The surface this binder covers is a patch of short helices and neighbouring loops on a CinA family protein from Chitinophagaceae. Isoleucine, leucine, proline, alanine and tyrosine side chains give it a hydrophobic middle, with glutamates and asparagines around the rim. The binder, a 76-residue minibinder, lays its first two helices across it.

Target sequence, possibly one domain of the protein: MHPIVKQENNMNQFSDSVLQDIGSLLLSKQETISVAESVTSGLLQFGISCIKDASKFFQGGITAYNIAQKYAHLKVEPIHALEVNCVSQKVATEMSLEVCERFKSDWGVAVTGYASPVPESDNKTFAYFSISVHGKLVEAGQLNSSKENPADVQHDFAAAIFERLRSTIIAHKSEKV

Starting binder: MKLKLNPGDSPAQRRRKRRFSRQAFQLLGALKKETGDSPELRDLQRRIKEHAKRKGMTDEQVEDVFDDFEDRYPNQ

This is the structural model for those sequences.
């Protein structure tokens, strides 16, 4: 009756070629990844879990949906987080660095933002993401969406992050000495 | 939880004070459950009070939030 989670139809929610490229790149480098989410509410974790052989490179992830959980589990600095309502490039970067330590992964990806217009966002939707590897920030930025439905905004954020992650892994060169 | 509000506060000021109260309770409550009454908890309380005053809350408004926190999470 209902397709199971790993059927090809579920992969059409995110680009299958982008996701499978991420998996192939991580496997070829023998590297692992973890994710720290807020606004995307598990969409990054879900997308990565749909990649073939994900258990070989996906260490796991966490959704930290308020300031206390970001502080407790991801060591997000609480005074800055209070000032920015947990939404800033700095918060995303701290999340991406700490998720690597928490799950002992090479790569860490994080996102925090607004999928619904609220006064704190000046009634806009946007998010910040960060990609870190081996203790260094290597990609960061702000994401936008023209969608009105919050779930579609969340999906746009996750999809954009997967595109950026693929590009970043391709561009990241091993240190050669 | 209800924060005492000044009659002259604008709608935006009232919204900011309520958000501060919720977030401060979340932070301090979670830390108190993890560490108890610890130097880390006391330092975080002090830093949050200083932050709130820098953002324009009066001493009385800040102390009202922390009095409510003490009532809800008494020393154990």
């Amino acid at each position: 009756m209902h397709p199971i989670v790993k059927q090809e139809n579920n992969m059409n929610q995110f680009s299958d070629s982008v996701l499978q490229d991420i998996g192939s790149l991580l496997l070829s480098k023998q590297e692992t990844i973890s994710v720290a989410e807020s606004v995307t509410s598990g969409l990054l974790q879900f997308g990565i879990s749909c990649i073939k052989d994900a258990s070989k490179f996906f260490q796991g992830g966490i959704t930290a949906y308020n300031i206390a959980q970001k502080y407790a589990h991801l060591k997000v600095e609480p005074i800055h987080a209070l000032e920015v309502n947990c939404v800033s490039q700095k918060v995303a970067t701290e999340m991406s660095l700490e998720v690597c330590e928490r799950f002992k992964s090479d790569w860490g990806v994080a996102v925090t933002g607004y999928a619904s217009p609220v006064p704190e966002s000046d009634n806009k939707t946007f998010a910040y993401f960060s990609i870190s590897v081996h203790g260094k920030l290597v990609e960061a930025g702000q994401l936008n969406s023209s969608k009105e439905n919050p779930a579609d905004v969340q999906h746009d954020f996750a999809a954009a992050i997967f595109e950026r992650l693929r590009s970043t892994i391709i561009a990241h060169k091993s240190e050669k000495v | 939880m209800k924060l005492k509000l000044n009659p002259g506060d604008s709608p935006a000021q009232r919204r900011r004070k309520r958000r501060f109260s919720r977030q401060a309770f979340q932070l301090l409550g979670a830390l108190k459950k993890e560490t108890g009454d610890s130097p880390e908890l006391r330092d975080l309380q002090r830093r949050i009070k200083e932050h709130a005053k820098r953002k324009g809350m009066t001493d009385e408004q800040v102390e009202d939030v922390f009095d409510d926190f003490e009532d809800r999470y008494p020393n154990q």

All structures and binding effects here are model predictions, and experiments might show something different. Every substitution is in the binder, and each mutant is built on the running best and compared with it.

What does R54W do in helix 2?

It is predicted to bind worse, so the starting design remains the running best. The arginine only grazes target I79, and the tryptophan finds no lasting partner. Binder L31 and I48 gain contacts, but Q23 loses target I67, L27 loses L82 and H51 loses E83. The bulky ring may shift how the helices sit.

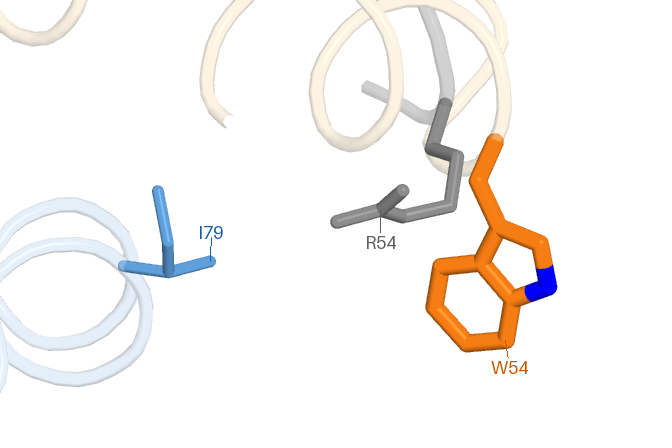
R54W near target I79, with the old side chain in gray, the new one in orange and target residues in blue. Each close-up shows one of several predicted models, with close polar atoms joined by dashes; the text counts only contacts that most of the models share.

How does A30I fare in helix 1?

It is predicted to stabilize the complex and becomes the running best. The alanine hardly reaches target A68, whereas the isoleucine rests against both A68 and A72. Those small target side chains probably leave room for a larger hydrophobic partner. Binder L44 also gains contact with target Y71, while E40 gives up its hydrogen bond to that tyrosine.

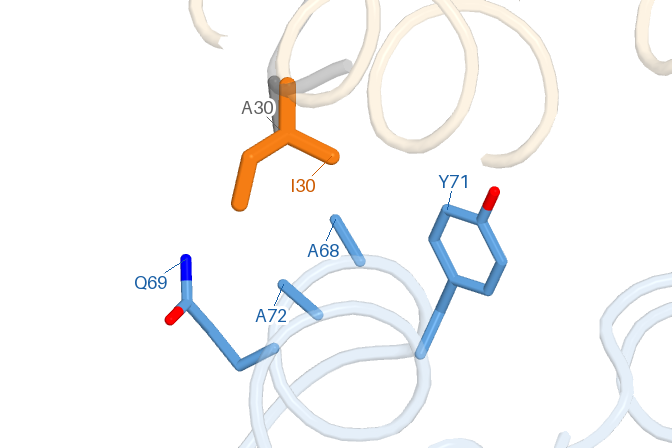
A30I with target A68, Q69, Y71 and A72.

What follows from F20L in helix 1?

Predicted affinity is essentially unchanged, and F20 stays. Both side chains lie against target L82, which suggests that this hydrophobic contact does not need an aromatic ring.

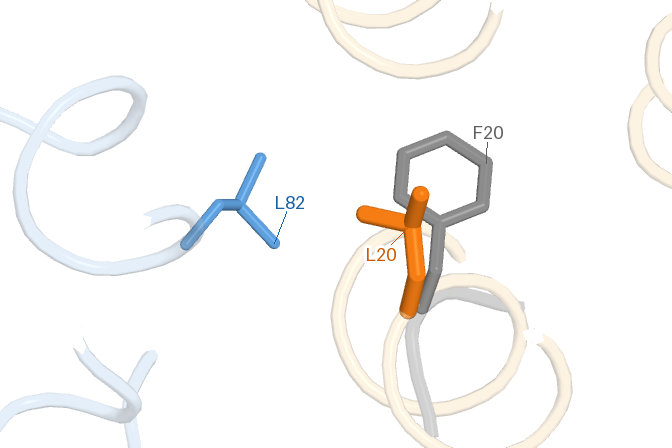
F20L beside target L82.

What happens with Q23Y+Q26N+R47V+H51M?

The combination is predicted to destabilize the complex severely and is dropped. The mutant cannot be placed reliably on the target, so its contacts are unknown. In the running best, Q23 touches target I67 and hydrogen-bonds to N85, Q26 meets N66, R47 forms a salt bridge with E77, and H51 covers I79, L82 and E83. Disturbing both helices' polar contacts may be too much, but no single substitution can be blamed.

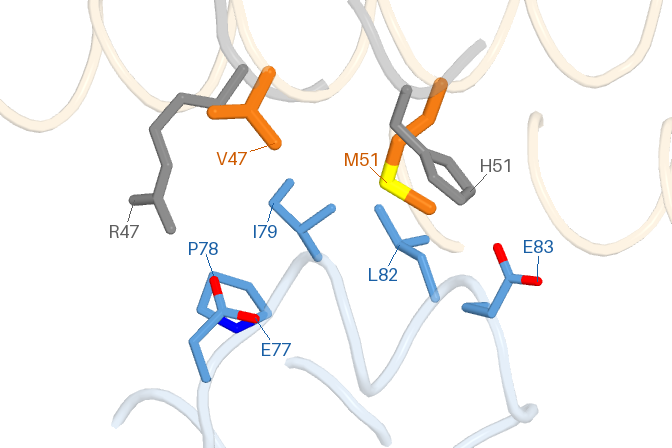
H51M and R47V, laid onto the earlier design's pose, with target E77, P78, I79, L82 and E83.

And K4R, in the binder's opening loop?

It scores about level with the running best and is not kept. Neither residue has a stable contact with the target, and the positive charge is preserved.

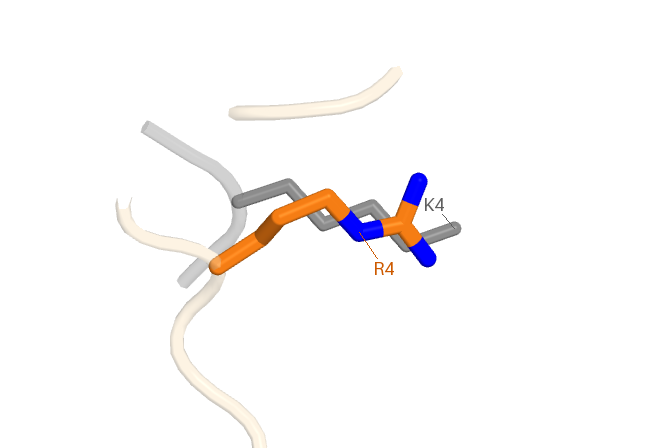
K4R, with no target residue close enough to be drawn.

What is the effect of I48S in helix 2?

Predicted affinity decreases sharply, and I48 stays. The isoleucine sits against target L82, while the small, polar serine only brushes I79 and L82. Binder L27 also loses L82, and I30 loses A72, so position 48 may help seat helix 1 as well as its own helix.

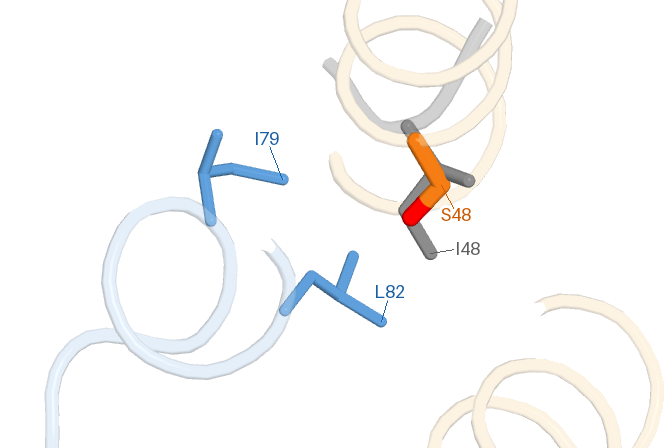
I48S with target I79 and L82.

What about I48F at the same position?

This mutant is predicted to bind far worse and is set aside. The phenylalanine reaches target P78 and I79 as well as L82, and binder L27 gains A68. However, L27 again loses L82, I30 again loses A72, and R19 loses its contact with N85. Since a smaller and a larger residue both loosen the same helix 1 contacts, the space appears to suit something of isoleucine's size and shape.

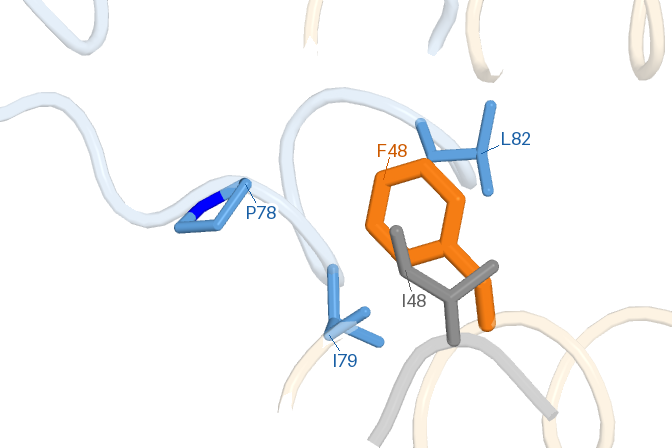
I48F with target P78, I79 and L82.

How does E34Q+H51F+M57F+V62I compare?

It is predicted to boost binding, and all four substitutions enter the running best. F51 covers target I79, L82 and E83, as the histidine did, and its more hydrophobic ring may suit the isoleucine and leucine better. Position 34 skims target A72 before and after, while loop position 57 and helix 3 position 62 stay off the interface. Binder I48 loses its contact with L82. The gain cannot be assigned to any one substitution.

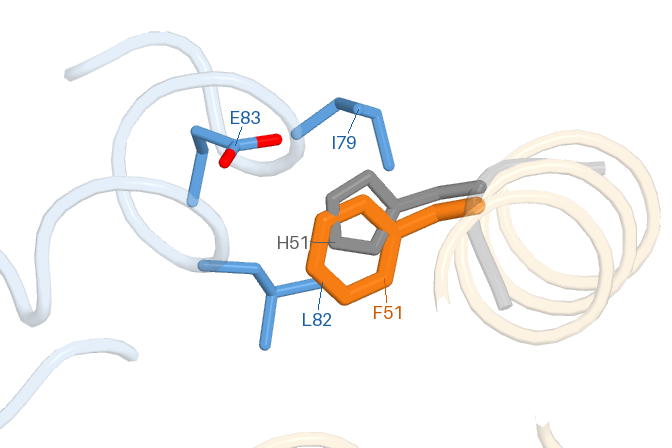
H51F with target I79, L82 and E83.

Where does A24L+L31Y+L44F+R47N lead?

It is far inferior by the score and is discarded. L24 reaches target L82 more fully than the alanine did, and Y31 keeps the contact with Y71. F44, however, holds P78 without Y71, and the neutral N47 touches I79 but cannot form the salt bridge to E77. Either loss could contribute, as could crowding by the larger side chains.

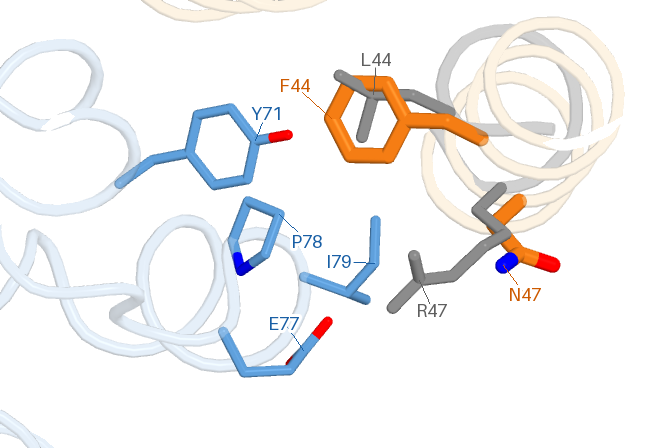
L44F and R47N with target Y71, E77, P78 and I79.

Does S21A in helix 1 make a difference?

Predicted binding stays about the same, and S21 is retained. Alanine generally favors a helix more than serine does, but neither engages the target here.

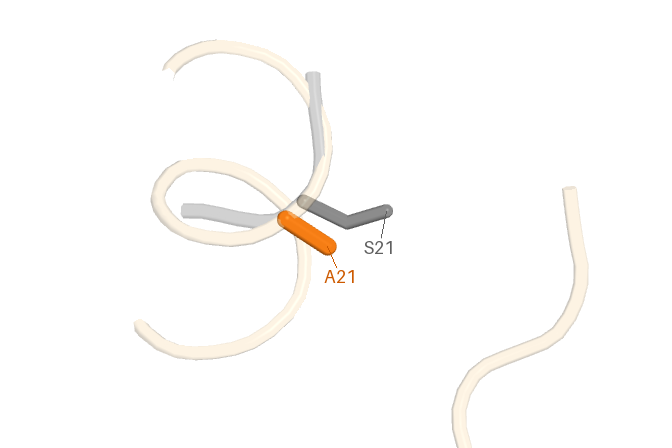
S21A, with no target residue near enough to be drawn.

What comes of L44N in helix 2?

It is predicted to diminish binding, so L44 stays. The leucine lies against target Y71 and P78, whereas the asparagine makes only glancing contact with P78. Binder E40 regains its hydrogen bond to Y71, which apparently does not compensate for the lost hydrophobic contact with these rings.

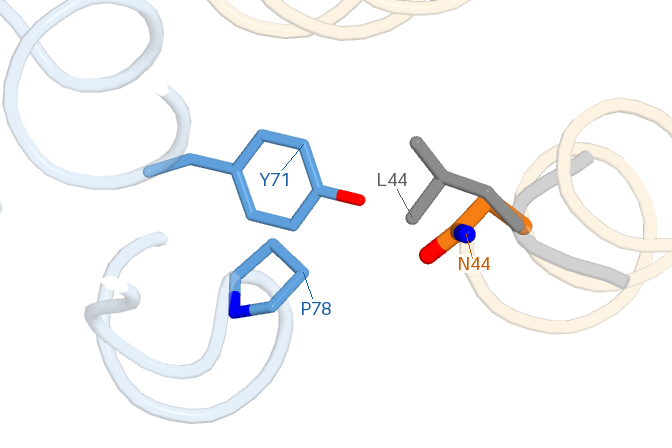
L44N with target Y71 and P78.

How does R19H in helix 1 turn out?

The complex is predicted to be about as stable as before, and R19 is kept. The arginine touches target N85 and forms a salt bridge with E120. The histidine hydrogen-bonds to N85 and still touches E120, while binder R15 takes over the salt bridge. This handover may explain why so little changes.

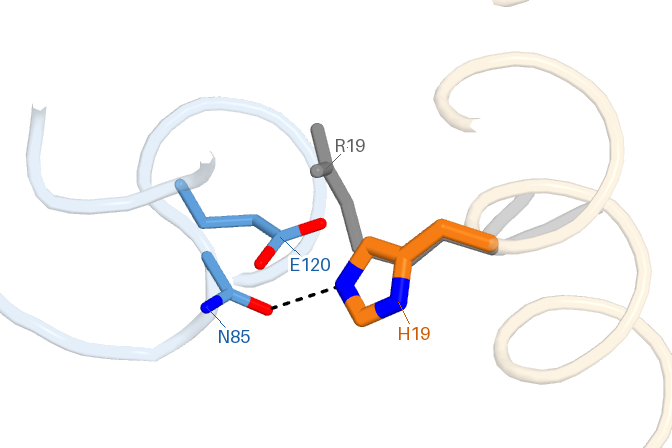
R19H with target N85 and E120.

What does R19Y+Q23E+L31F+R54M bring?

Predicted affinity decreases greatly, and the mutant is dropped. It yields no trustworthy bound arrangement, so only the earlier contacts offer clues. R19Y removes the charge paired with target E120, and Q23E puts a negative charge where the glutamine meets I67, L82 and N85. L31F enlarges the side chain against Y71, and R54M alters a marginal neighbour of I79. Their separate effects are unresolved.

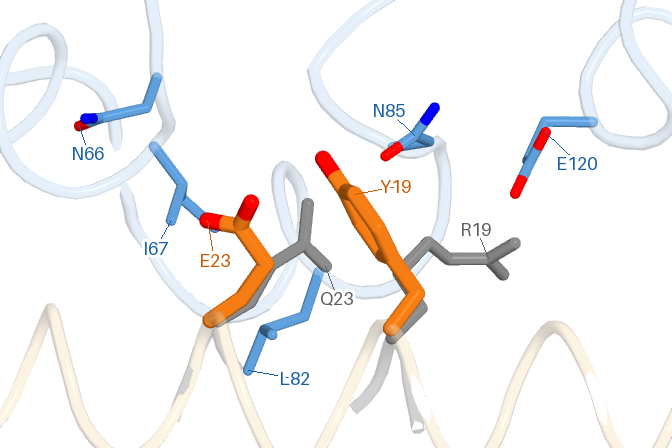
Q23E and R19Y, laid onto the earlier design's pose, with target N66, I67, L82, N85 and E120.

And I30S+K33L+D37M+D43E?

This mutant is predicted to bind much worse and is not carried forward. The serine only grazes target A68 and Q69, where the isoleucine covered A68 and A72. Positions 33, 37 and 43 have no lasting target contact in either form. Binder L27 loses P78 and L82, and F51 loses L82, although E40 recovers Y71 and I48 recovers L82. I30S is a plausible cause, given the result with A30I, but is not tested alone.

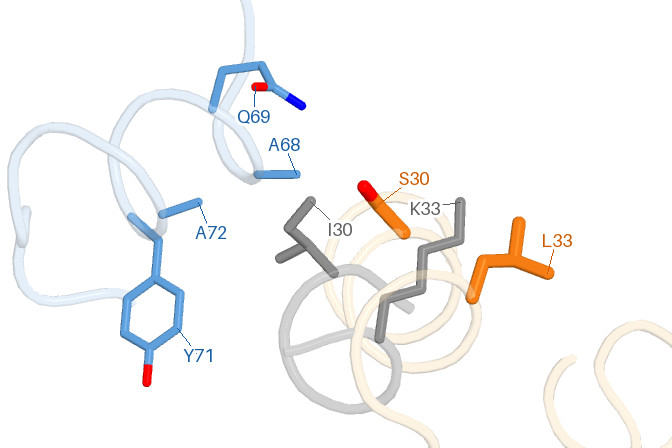
I30S and K33L with target A68, Q69, Y71 and A72.

What happens with L27F in helix 1?

It is predicted to destabilize the complex strongly, and L27 stays. The leucine nestles among target I67, Y71, P78 and L82, while the phenylalanine retains only Y71 and P78. Binder R15 loses P119, I30 loses A72 and L44 loses P78, though E40 and I48 regain their old partners. The rigid ring probably fits this hollow poorly and displaces its neighbours.

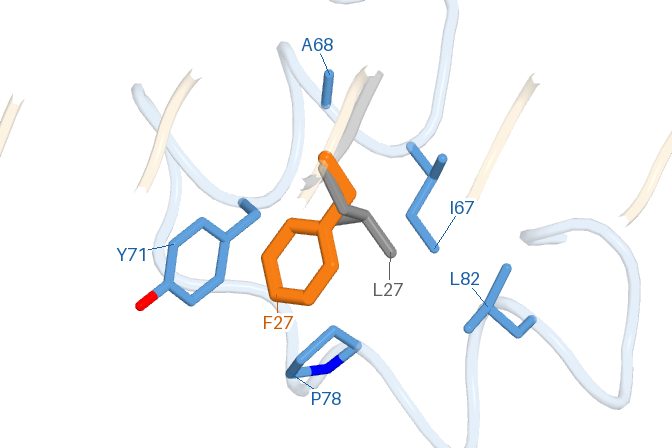
L27F with target I67, A68, Y71, P78 and L82.

What is the result of F25I in helix 1?

It is superior by the score and becomes the running best. Neither side chain makes lasting contact with the target, so the contacts do not explain the gain.

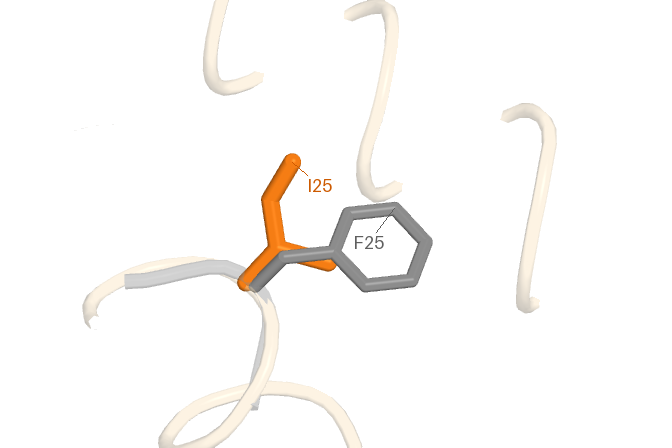
F25I, with no target residue close enough to be drawn.

The best design overall carries F25I+A30I+E34Q+H51F+M57F+V62I. It is predicted to bind far better than the starting design, and its interface is modelled with confidence.

Final binder: MKLKLNPGDSPAQRRRKRRFSRQAIQLLGILKKQTGDSPELRDLQRRIKEFAKRKGFTDEQIEDVFDDFEDRYPNQ

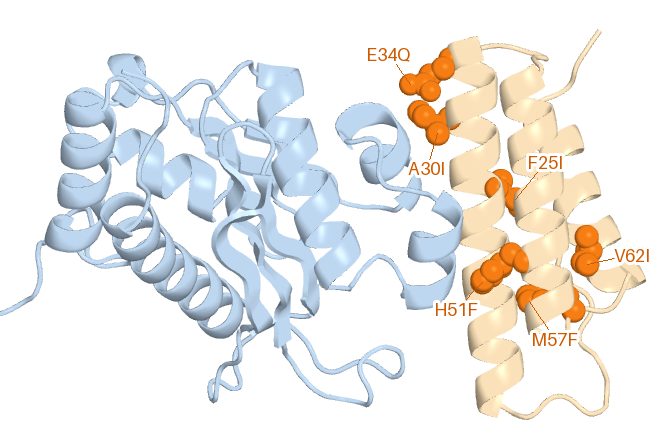
The final complex, with the target in pale blue, the binder in pale orange and side chains that differ from the start as orange spheres.

What does this target want from a binder?

The predictions favor a closely fitted hydrophobic centre. That means leucine at binder position 27 among target I67, Y71, P78 and L82, isoleucine at 30 over A68 and A72, and leucine at 44 against Y71 and P78. Isoleucine is favored at 48, even though its direct contact fades in the final design. L31 adds cover on target Y71, and either phenylalanine or leucine serves at 20 beside L82. F51 lies over I79, L82 and E83, though its benefit is seen only in combination.

Around the rim, the favored design pairs binder R47, K55 and R19 with target E77, E83 and E120, and histidine is tolerated at 19. Binder Q23 hydrogen-bonds to target N85, Q26 meets N66, and R15 rests on P119. The predictions argue against phenylalanine at 27 or 48, serine at 48, asparagine at 44 and tryptophan at 54. They also counsel caution with combinations that shrink position 30 or replace Q23 or R47.